The target was phosphoribosylpyrophosphate synthetase from Flavobacteriaceae.

Target sequence: MTEFAKNEKNNIDEYQKKGYTHSYRFQDGQLVDVNSKIGYLPEDILIVAEHRYEGMSNPSDLSILYVLKTKEGNKGTFLMGYGPTANLEAADFFKEIPRKNNNT

Starting minibinder sequence: SRKEEKEEFLKLVEKYFNKLVEYKENEYNPSGIDVLILLMFKYVEEIVKKRFSKKEVEIFRKFVFKLWEFLKILTVEEMKELFEEFKKEFLNA

Predicted starting complex, target first:
């Protein structure tokens, strides 16, 4: 976990230097800005990049970093695969992001 | 029984797998597929590690890792073939 977190942290830091300073979490069926508490629906999200991370030998070390823009032009990141077990609602959310909004 | 426990676990895996097929067939945003495979690893693997042998865990891991690595080039039919092979191996382990 510590070595894995260092890799994601490095990429998050690099994106912050490029202006991707907002952080998001998934809560109650929406992506929520951690600081502003504004919630977003799938149509409000543009996926700029997706970065997949693997541990050395354990699938439970997998994670995905999403680099996002929101409808009002805010830029930030969402890291999935850490913390409590995520539920299927997150998969439903990402599948509903319009394909035209996926610039990965 | 052991066989019944395996069959119940395989029903859970099938639930996630059927969702993957649905996502693939309907041409939703492909990020949904990536998230779903990640959730399968994070949630279902915890169950298999607690309930089954190292051999059975490795059979499950091999199956899901193939999906993770090759999802972009696998057809739905190839995915279904992988799932049937996984079920056979898991039941016979």
């Amino acid at each position: 976990m510590t070595e894995f977190a260092k890799n994601e942290k490095n990429n998050i830091d690099e994106y912050q230097k490029k202006g991707y300073t907002h952080s998001y979490r998934f809560q109650d069926g929406q992506l929520v800005d951690v600081n502003s508490k504004i919630g977003y629906l799938p149509e409000d999200i543009l996926i700029v990049a997706e970065h997949r991370y693997e541990g050395m030998s354990n699938p439970s070390d997998l994670s995905i970093l999403y680099v996002l823009k929101t409808k009002e032009g805010n830029k930030g990141t969402f890291l999935m695969g850490y913390g409590p077990t995520a539920n299927l609602e997150a998969a439903d959310f990402f599948k509903e992001i319009p394909r035209k909004n996926n610039n990965t | 029984s052991r066989k019944e426990e395996k069959e119940e676990f395989l029903k859970l895996v099938e639930k996630y797998f059927n969702k993957l097929v649905e996502y693939k067939e309907n041409e939703y945003n492909p990020s949904g597929i990536d998230v779903l495979i990640l959730l399968m690893f994070k949630y279902v693997e915890e169950i298999v590690k607690k309930r089954f042998s190292k051999k059975e865990v490795e059979i499950f891991r091999k199956f899901v890792f193939k999906l993770w690595e090759f999802l972009k080039i696998l057809t739905v039919e190839e995915m279904k073939e992988l799932f049937e092979e996984f079920k056979k191996e898991f039941l016979n382990a």

Every structure and outcome described here was computed, and none rests on a binding measurement.

The first variant changed P to N at position 30, in the binder's second helix, where the proline only grazed target R99 and N102. The binder bearing this change was predicted to stick to the target about as well as the starting design. N30 made no lasting contact, and the neighbouring binder residue N29 lost hydrogen bonds to target K95 and N102 while coming against R99. The proline seemed to contribute little directly, but with nothing gained it was kept.

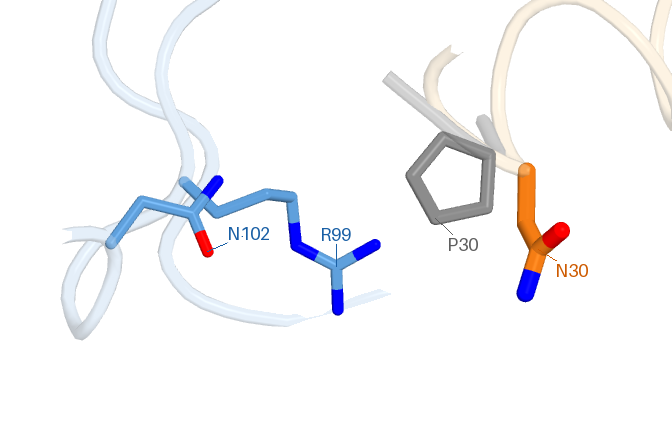
P to N at position 30, with the old side chain in gray, the new one in orange and target R99 and N102 in blue. In every panel, a dashed line is a polar contact in that particular model; only those that persist from model to model count as bonds in the text.

Next came L to H at position 71, in the third helix, where the leucine brushed target R52. Against the starting design, this change won on predicted binding. H71 had no steady contact of its own, but binder D34 gained a salt bridge with target R52. The benefit may therefore have been indirect, giving a positive partner to an aspartate that sat near the negative target E50. H71 was carried forward.

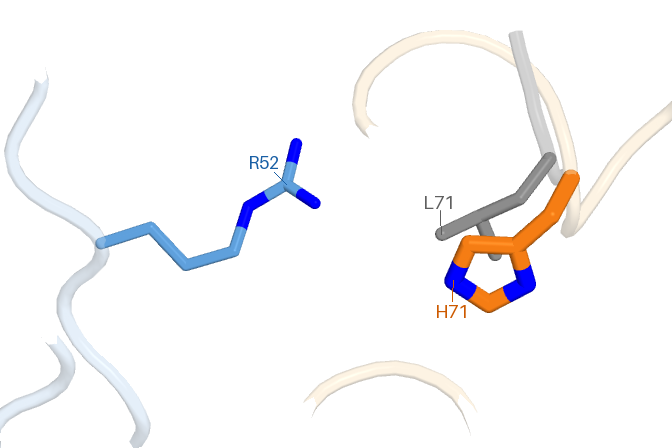
L to H at position 71, beside target R52.

The change of F to L at position 41 replaced a ring in the second helix that rested on target P59 and L62. One would expect this variant to bind about as tightly as the best design so far. The leucine still reached L62 but no longer met P59, which suggested that a smaller hydrophobic side chain could serve here. The change was not adopted.

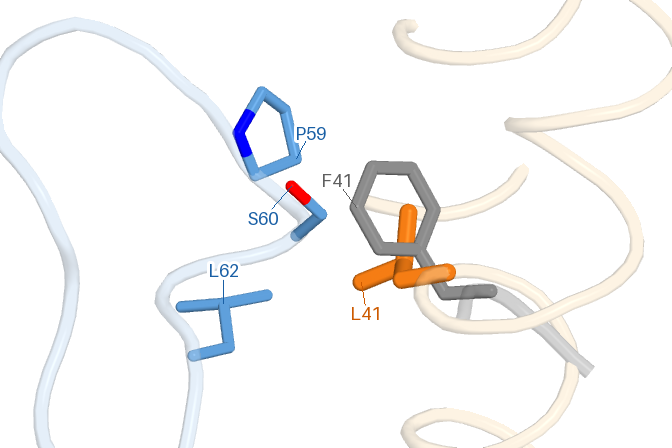
F to L at position 41, with target P59, S60 and L62.

Changing V to I at position 35 enlarged a second-helix residue nestled among target Y66, M80, A90, A91 and F94. Predicted affinity after the change stood above that of the best design so far. The isoleucine touched the same residues, and binder Y43 gained a hydrogen bond to the backbone of target A86. The extra carbon probably filled this hydrophobic patch more completely while preserving valine's branched shape. I35 joined H71.

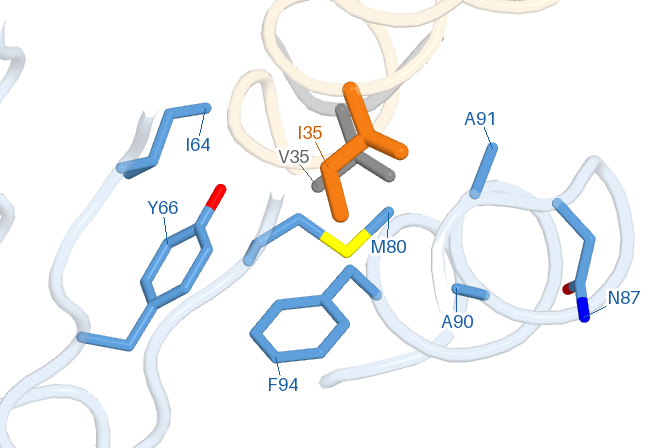
V to I at position 35, among target Y66, M80, A90, A91 and F94.

Another variant changed K to R at position 72, a third-helix site with no regular partner on the target. With this change, the binder was predicted to bind less avidly than the best design so far. The arginine formed a salt bridge with target E50 but also brought its positive charge close to target R52. That repulsion may have outweighed the new pairing, and K72 stayed.

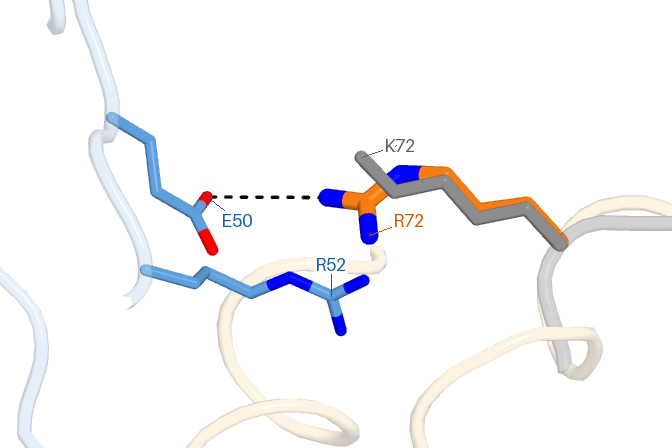
K to R at position 72, near target E50 and R52.

In the second helix, L to Y at position 38 replaced a side chain lying against target L62, S63 and M80. The binder bearing it was modelled as sticking less well than the best design so far. The tyrosine kept those contacts and added target G81, but binder K42 lost its hydrogen bonds to the backbone of target L62 and G81. The larger ring plausibly crowded the lysine out of place, so the leucine remained.

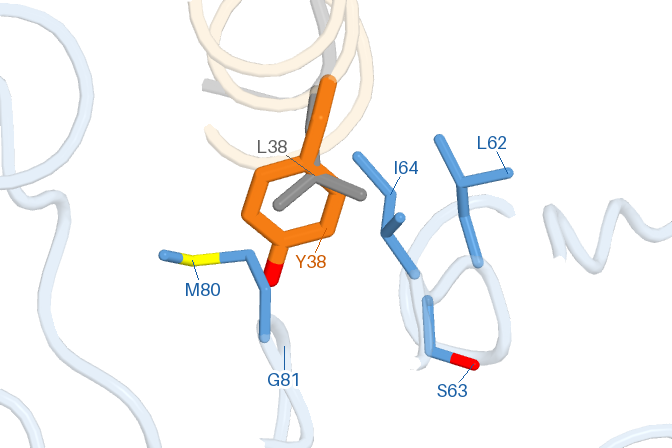
L to Y at position 38, with target L62, S63, M80 and G81.

The next change was Y to E at position 23, in the first helix. The tyrosine lay against target A91 and K95 and hydrogen-bonded to both the side chain and the backbone of D92. Against the best design so far, the variant lost heavily on predicted binding. It could not be placed reliably on the target, leaving its contacts unknown. A likely cause was the loss of the ring together with a new negative charge near target D92. The change was dropped.

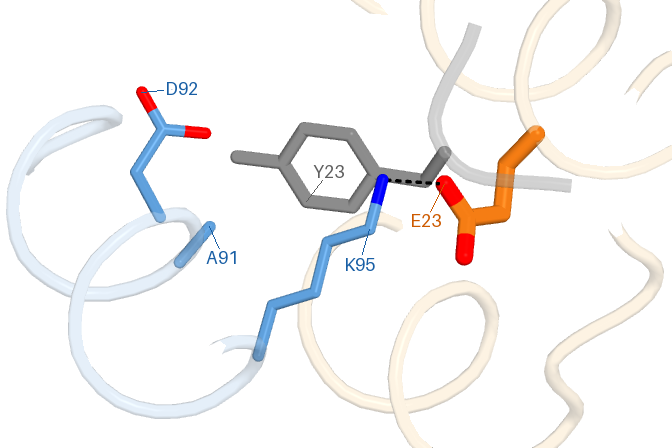
Y to E at position 23, with target A91, D92 and K95.

In the loop after the first helix, E to G at position 27 removed the side chain of a residue whose backbone hydrogen-bonded to target R99. This variant would be expected to bind about as tightly as the best design so far. Glycine made the same bond, so the glutamate side chain appeared dispensable for that contact. E27 was nonetheless retained.

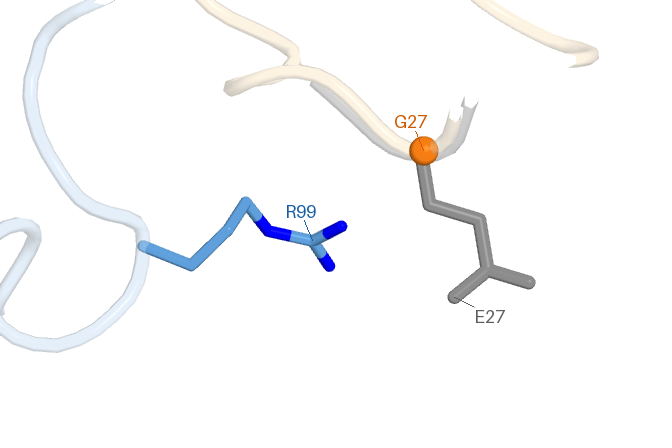
E to G at position 27, beside target R99.

The change of Y to K at position 16 replaced a first-helix ring that leaned on target L88. Computed affinity afterwards stood far below that of the best design so far, and no trustworthy bound arrangement emerged. A charged, flexible lysine was probably a poor substitute beside a hydrophobic leucine, though the ring might also have supported the binder's own fold. Y16 was kept.

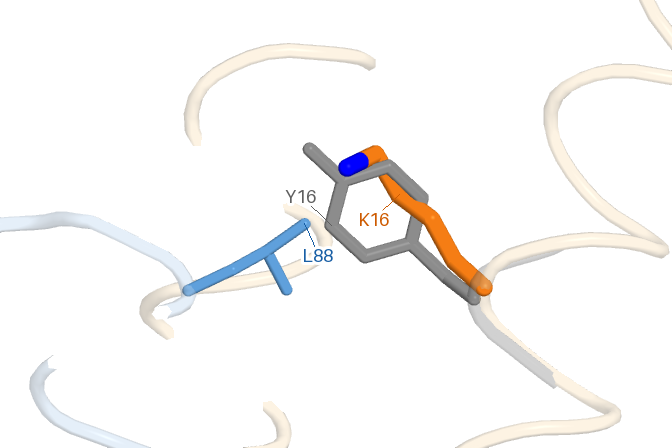
Y to K at position 16 near target L88, with the variant laid onto the earlier design's pose.

One variant combined E to Y at position 27 with E to K at position 45. Binder E27 bonded to target R99 through its backbone, and E45, in the second helix, hydrogen-bonded to target S60. With both changes, the binder was predicted to bind far less avidly than the best design so far. Its position on the target was too uncertain to read contacts from. Either the bulky ring in the loop or the charge reversal could have been responsible, and neither was kept.

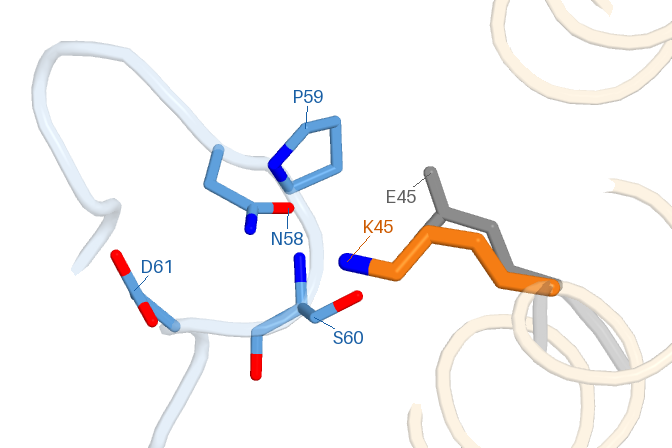
E to K at position 45 near target N58, P59, S60 and D61, with the variant laid onto the earlier design's pose.

Another paired Y to R at position 16 with N to S at position 29. Binder Y16 touched target L88, while N29, in the loop, hydrogen-bonded to target N102 and to the backbone of K95 and I97. The binder bearing this pair was predicted to stick far worse than the best design so far, and it found no dependable placement. This echoed the earlier positive charge at position 16, although serine may also have been too short to make the asparagine's side-chain bonds. Both changes were discarded.

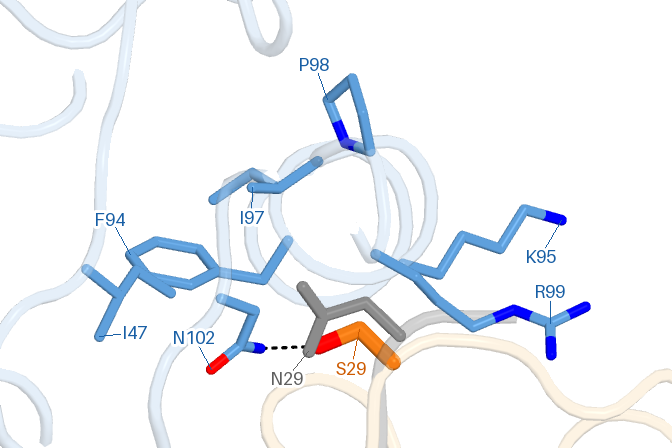
N to S at position 29, with target K95, I97 and N102 among the residues drawn.

The changes Y to F at position 28 and E to K at position 46 were then made together. The loop tyrosine rested on target K95, and the second-helix glutamate only skimmed target S60. Against the best design so far, the pair roughly tied on predicted binding. F28 still met target K95, and K46 had no stable contact. Neither the tyrosine's hydroxyl nor the peripheral charge appeared to matter much, and the pair was left out.

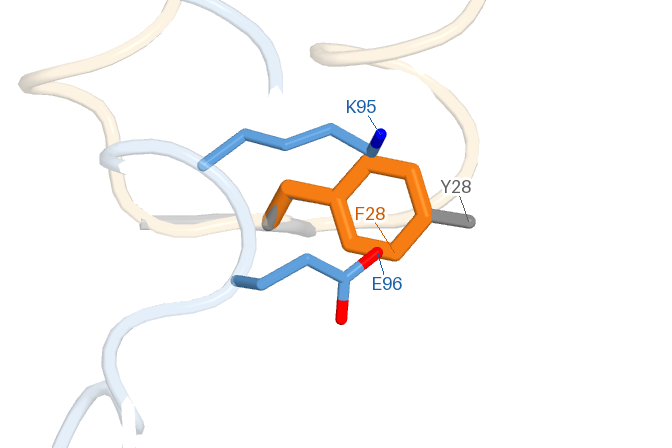
Y to F at position 28, with target K95 and E96.

The following variant changed L to I at position 39 and V to I at position 57. Binder L39, in the second helix, lay along target A86, N87 and L88, whereas V57, in the third, had no steady contact. One would expect this variant to bind more weakly than the best design so far. I39 lost target A86, binder Y43 lost its hydrogen bond to that residue's backbone, and I57 remained unengaged. Branching closer to the backbone at position 39 was a plausible cause, though it was not tested alone. Neither change was carried forward.

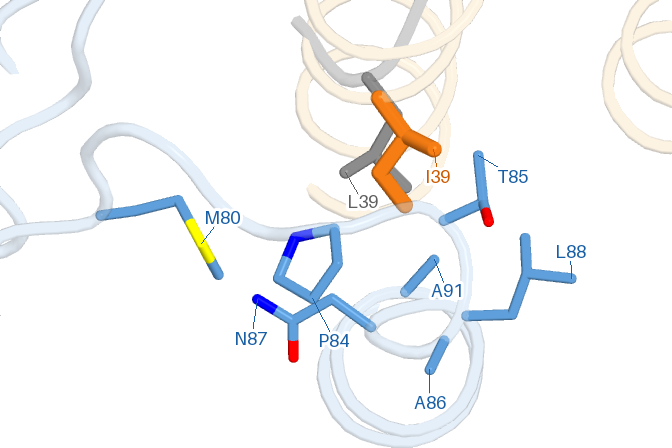
L to I at position 39, with target A86, N87, L88 and their neighbours.

In the third helix, W to F at position 68 shrank a residue that covered target R52, L62 and I64. The tryptophan also hydrogen-bonded to target E54 and, through its backbone, to R52. Modelled affinity after the change stood below that of the best design so far. Phenylalanine, which has no ring NH, kept all of these contacts except the bond to E54, and that loss probably contributed. Farther away, the salt bridge between binder K19 and target D92 also disappeared. W68 stayed.

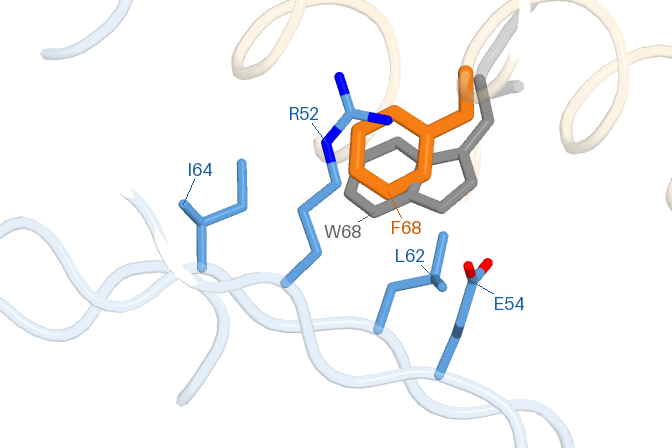
W to F at position 68, with target R52, E54, L62 and I64.

The next variant joined F to V at position 41 with W to T at position 68. Binder F41 touched target P59 and L62, and W68 engaged target R52, E54, L62 and I64. With these changes, the binder was expected to bind less avidly than the best design so far. V41 reached only L62, and T68 only R52. Given the result with phenylalanine at position 68, losing the tryptophan's broad surface and hydrogen bond seemed the likelier cause, though the two effects were not separated. The pair was set aside.

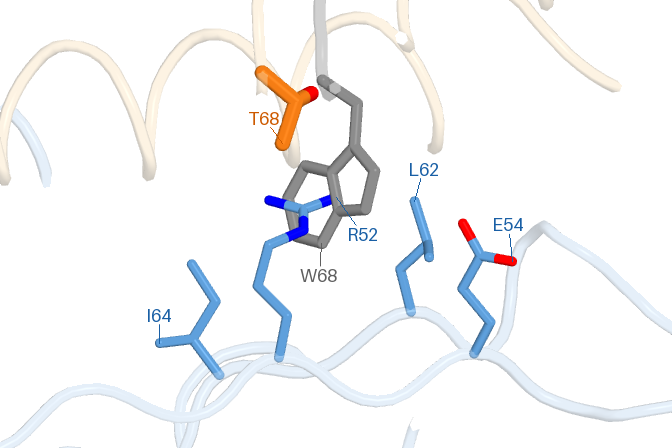
W to T at position 68, with target R52, E54, L62 and I64.

The change of Y to W at position 23 was tried alongside F to V at position 41. Binder Y23 contacted target A91 and K95 and hydrogen-bonded to D92, while F41 sat on target P59 and L62. The binder bearing both changes was predicted to stick better than the best design so far, and both were carried forward with I35 and H71.

W23 lay across target A91, D92 and K95 without the tyrosine's hydrogen bonds, and V41 met target S60 and L62. Binder L38 gained contact with target I64 and G81, and binder F65 with target L62. Meanwhile, binder Y16 and K19 parted from target L88, and K19 lost its salt bridge with target D92. A broader ring and a closer fit around L62 may have outweighed these losses, but neither change could be credited alone.

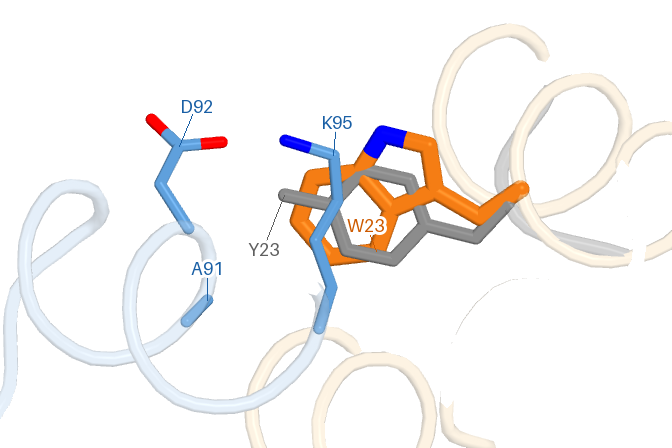
Y to W at position 23, with target A91, D92 and K95.

Changing L to K at position 38 replaced a leucine that now touched target L62, S63, I64 and G81. Against the best design so far, the change lost on computed binding. The lysine hydrogen-bonded to the backbone of target P59, S60 and L62 but gave up S63 and I64, and binder V41 shifted from target S60 and L62 to P59. The new bonds probably did not repay the cost of putting a charge in a largely hydrophobic site. L38 was retained.

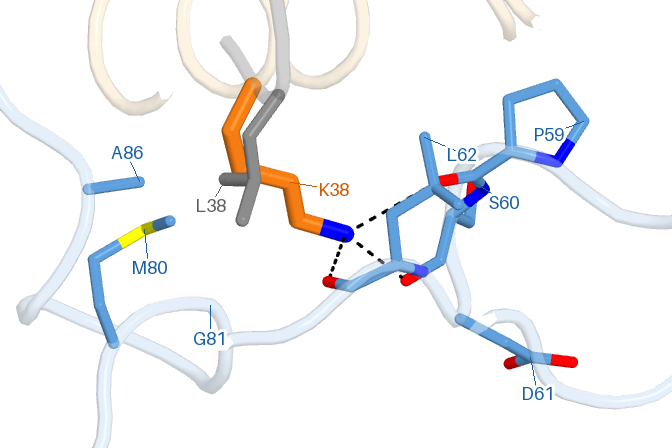
L to K at position 38, with target P59, S60, L62, M80, G81 and A86.

A further variant changed N to Q at position 29 and L to H at position 38. Binder N29 hydrogen-bonded to target K95, I97 and N102, and L38 sat against target L62, S63, I64 and G81. One would expect this variant to bind far more weakly than the best design so far. Q29 preserved the loop's hydrogen bonds, whereas H38 bonded to the backbone of L62 and otherwise rested only on G81. Lost hydrophobic contact would fit the lysine result at position 38, but a cost from the longer glutamine could not be excluded. Neither change was adopted.

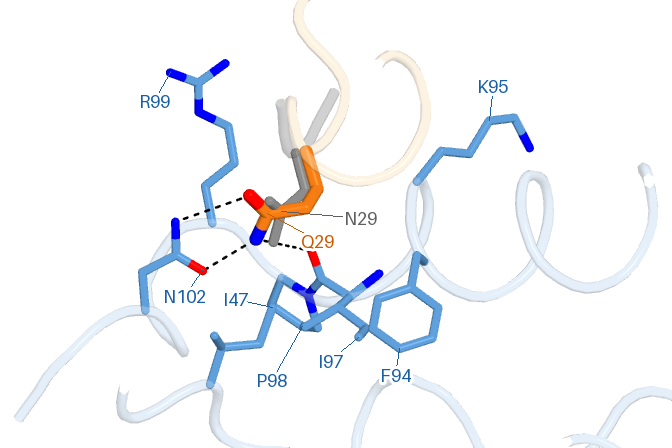
N to Q at position 29, with target F94, K95, I97 and N102 among the residues drawn.

The change of E to Q at position 45 neutralised a side chain that hydrogen-bonded to target S60. Predicted affinity afterwards stood about level with that of the best design so far. The glutamine made only glancing contact with target P59 and S60, and binder R61 came against P59 as binder F65 left it. The bond to S60 seemed to be worth little or to be easily offset, and E45 remained.

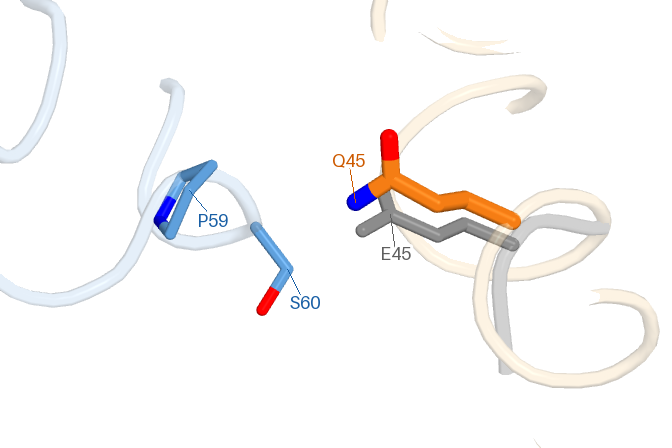
E to Q at position 45, beside target P59 and S60.

The best design overall carried Y to W at position 23, V to I at position 35, F to V at position 41 and L to H at position 71. It was predicted to bind far better than the starting design, and its interface was modelled with confidence.

Final sequence: SRKEEKEEFLKLVEKYFNKLVEWKENEYNPSGIDILILLMVKYVEEIVKKRFSKKEVEIFRKFVFKLWEFHKILTVEEMKELFEEFKKEFLNA

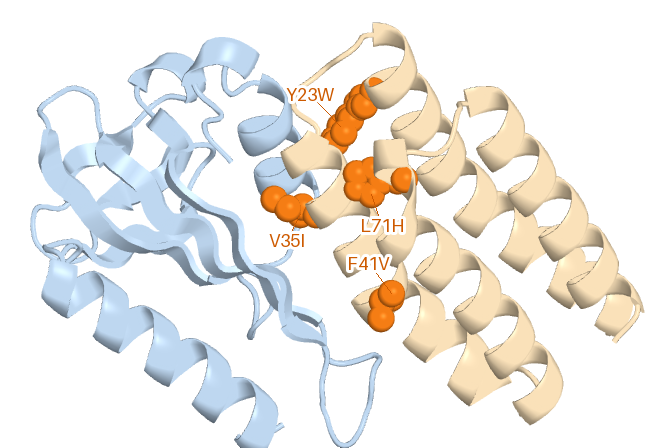
The whole final complex, with the target in pale blue, the binder in pale orange and the side chains that differ from the start as orange spheres.

Taken together, the predictions favored a binder whose second helix presented well-fitted aliphatic side chains. These were isoleucine at position 35 for target Y66, M80, A91 and F94, leucine at 38 for target L62 and I64, and probably leucine at 39 for target A86 to L88. A smaller hydrophobic residue sufficed at 41, and K42 appeared to need room to reach the target's backbone. Large aromatic residues were favored on the other two helices, with tryptophan or tyrosine at 23 against target A91 and K95, and tryptophan at 68, where it could both cover target L62 and I64 and bond to E54.

Among polar residues, the favored design kept the hydrogen bonds of binder N29 in the loop and had histidine at 71, which accompanied the salt bridge from binder D34 to target R52. Binder positions 27, 28, 30, 45 and 46 each tolerated a change without gaining from it. The predictions argued against glutamate at 23, a positive charge in place of the tyrosine at 16, bulkier or polar residues at 38, smaller residues at 68, arginine at 72, and the combination of tyrosine at 27 with lysine at 45.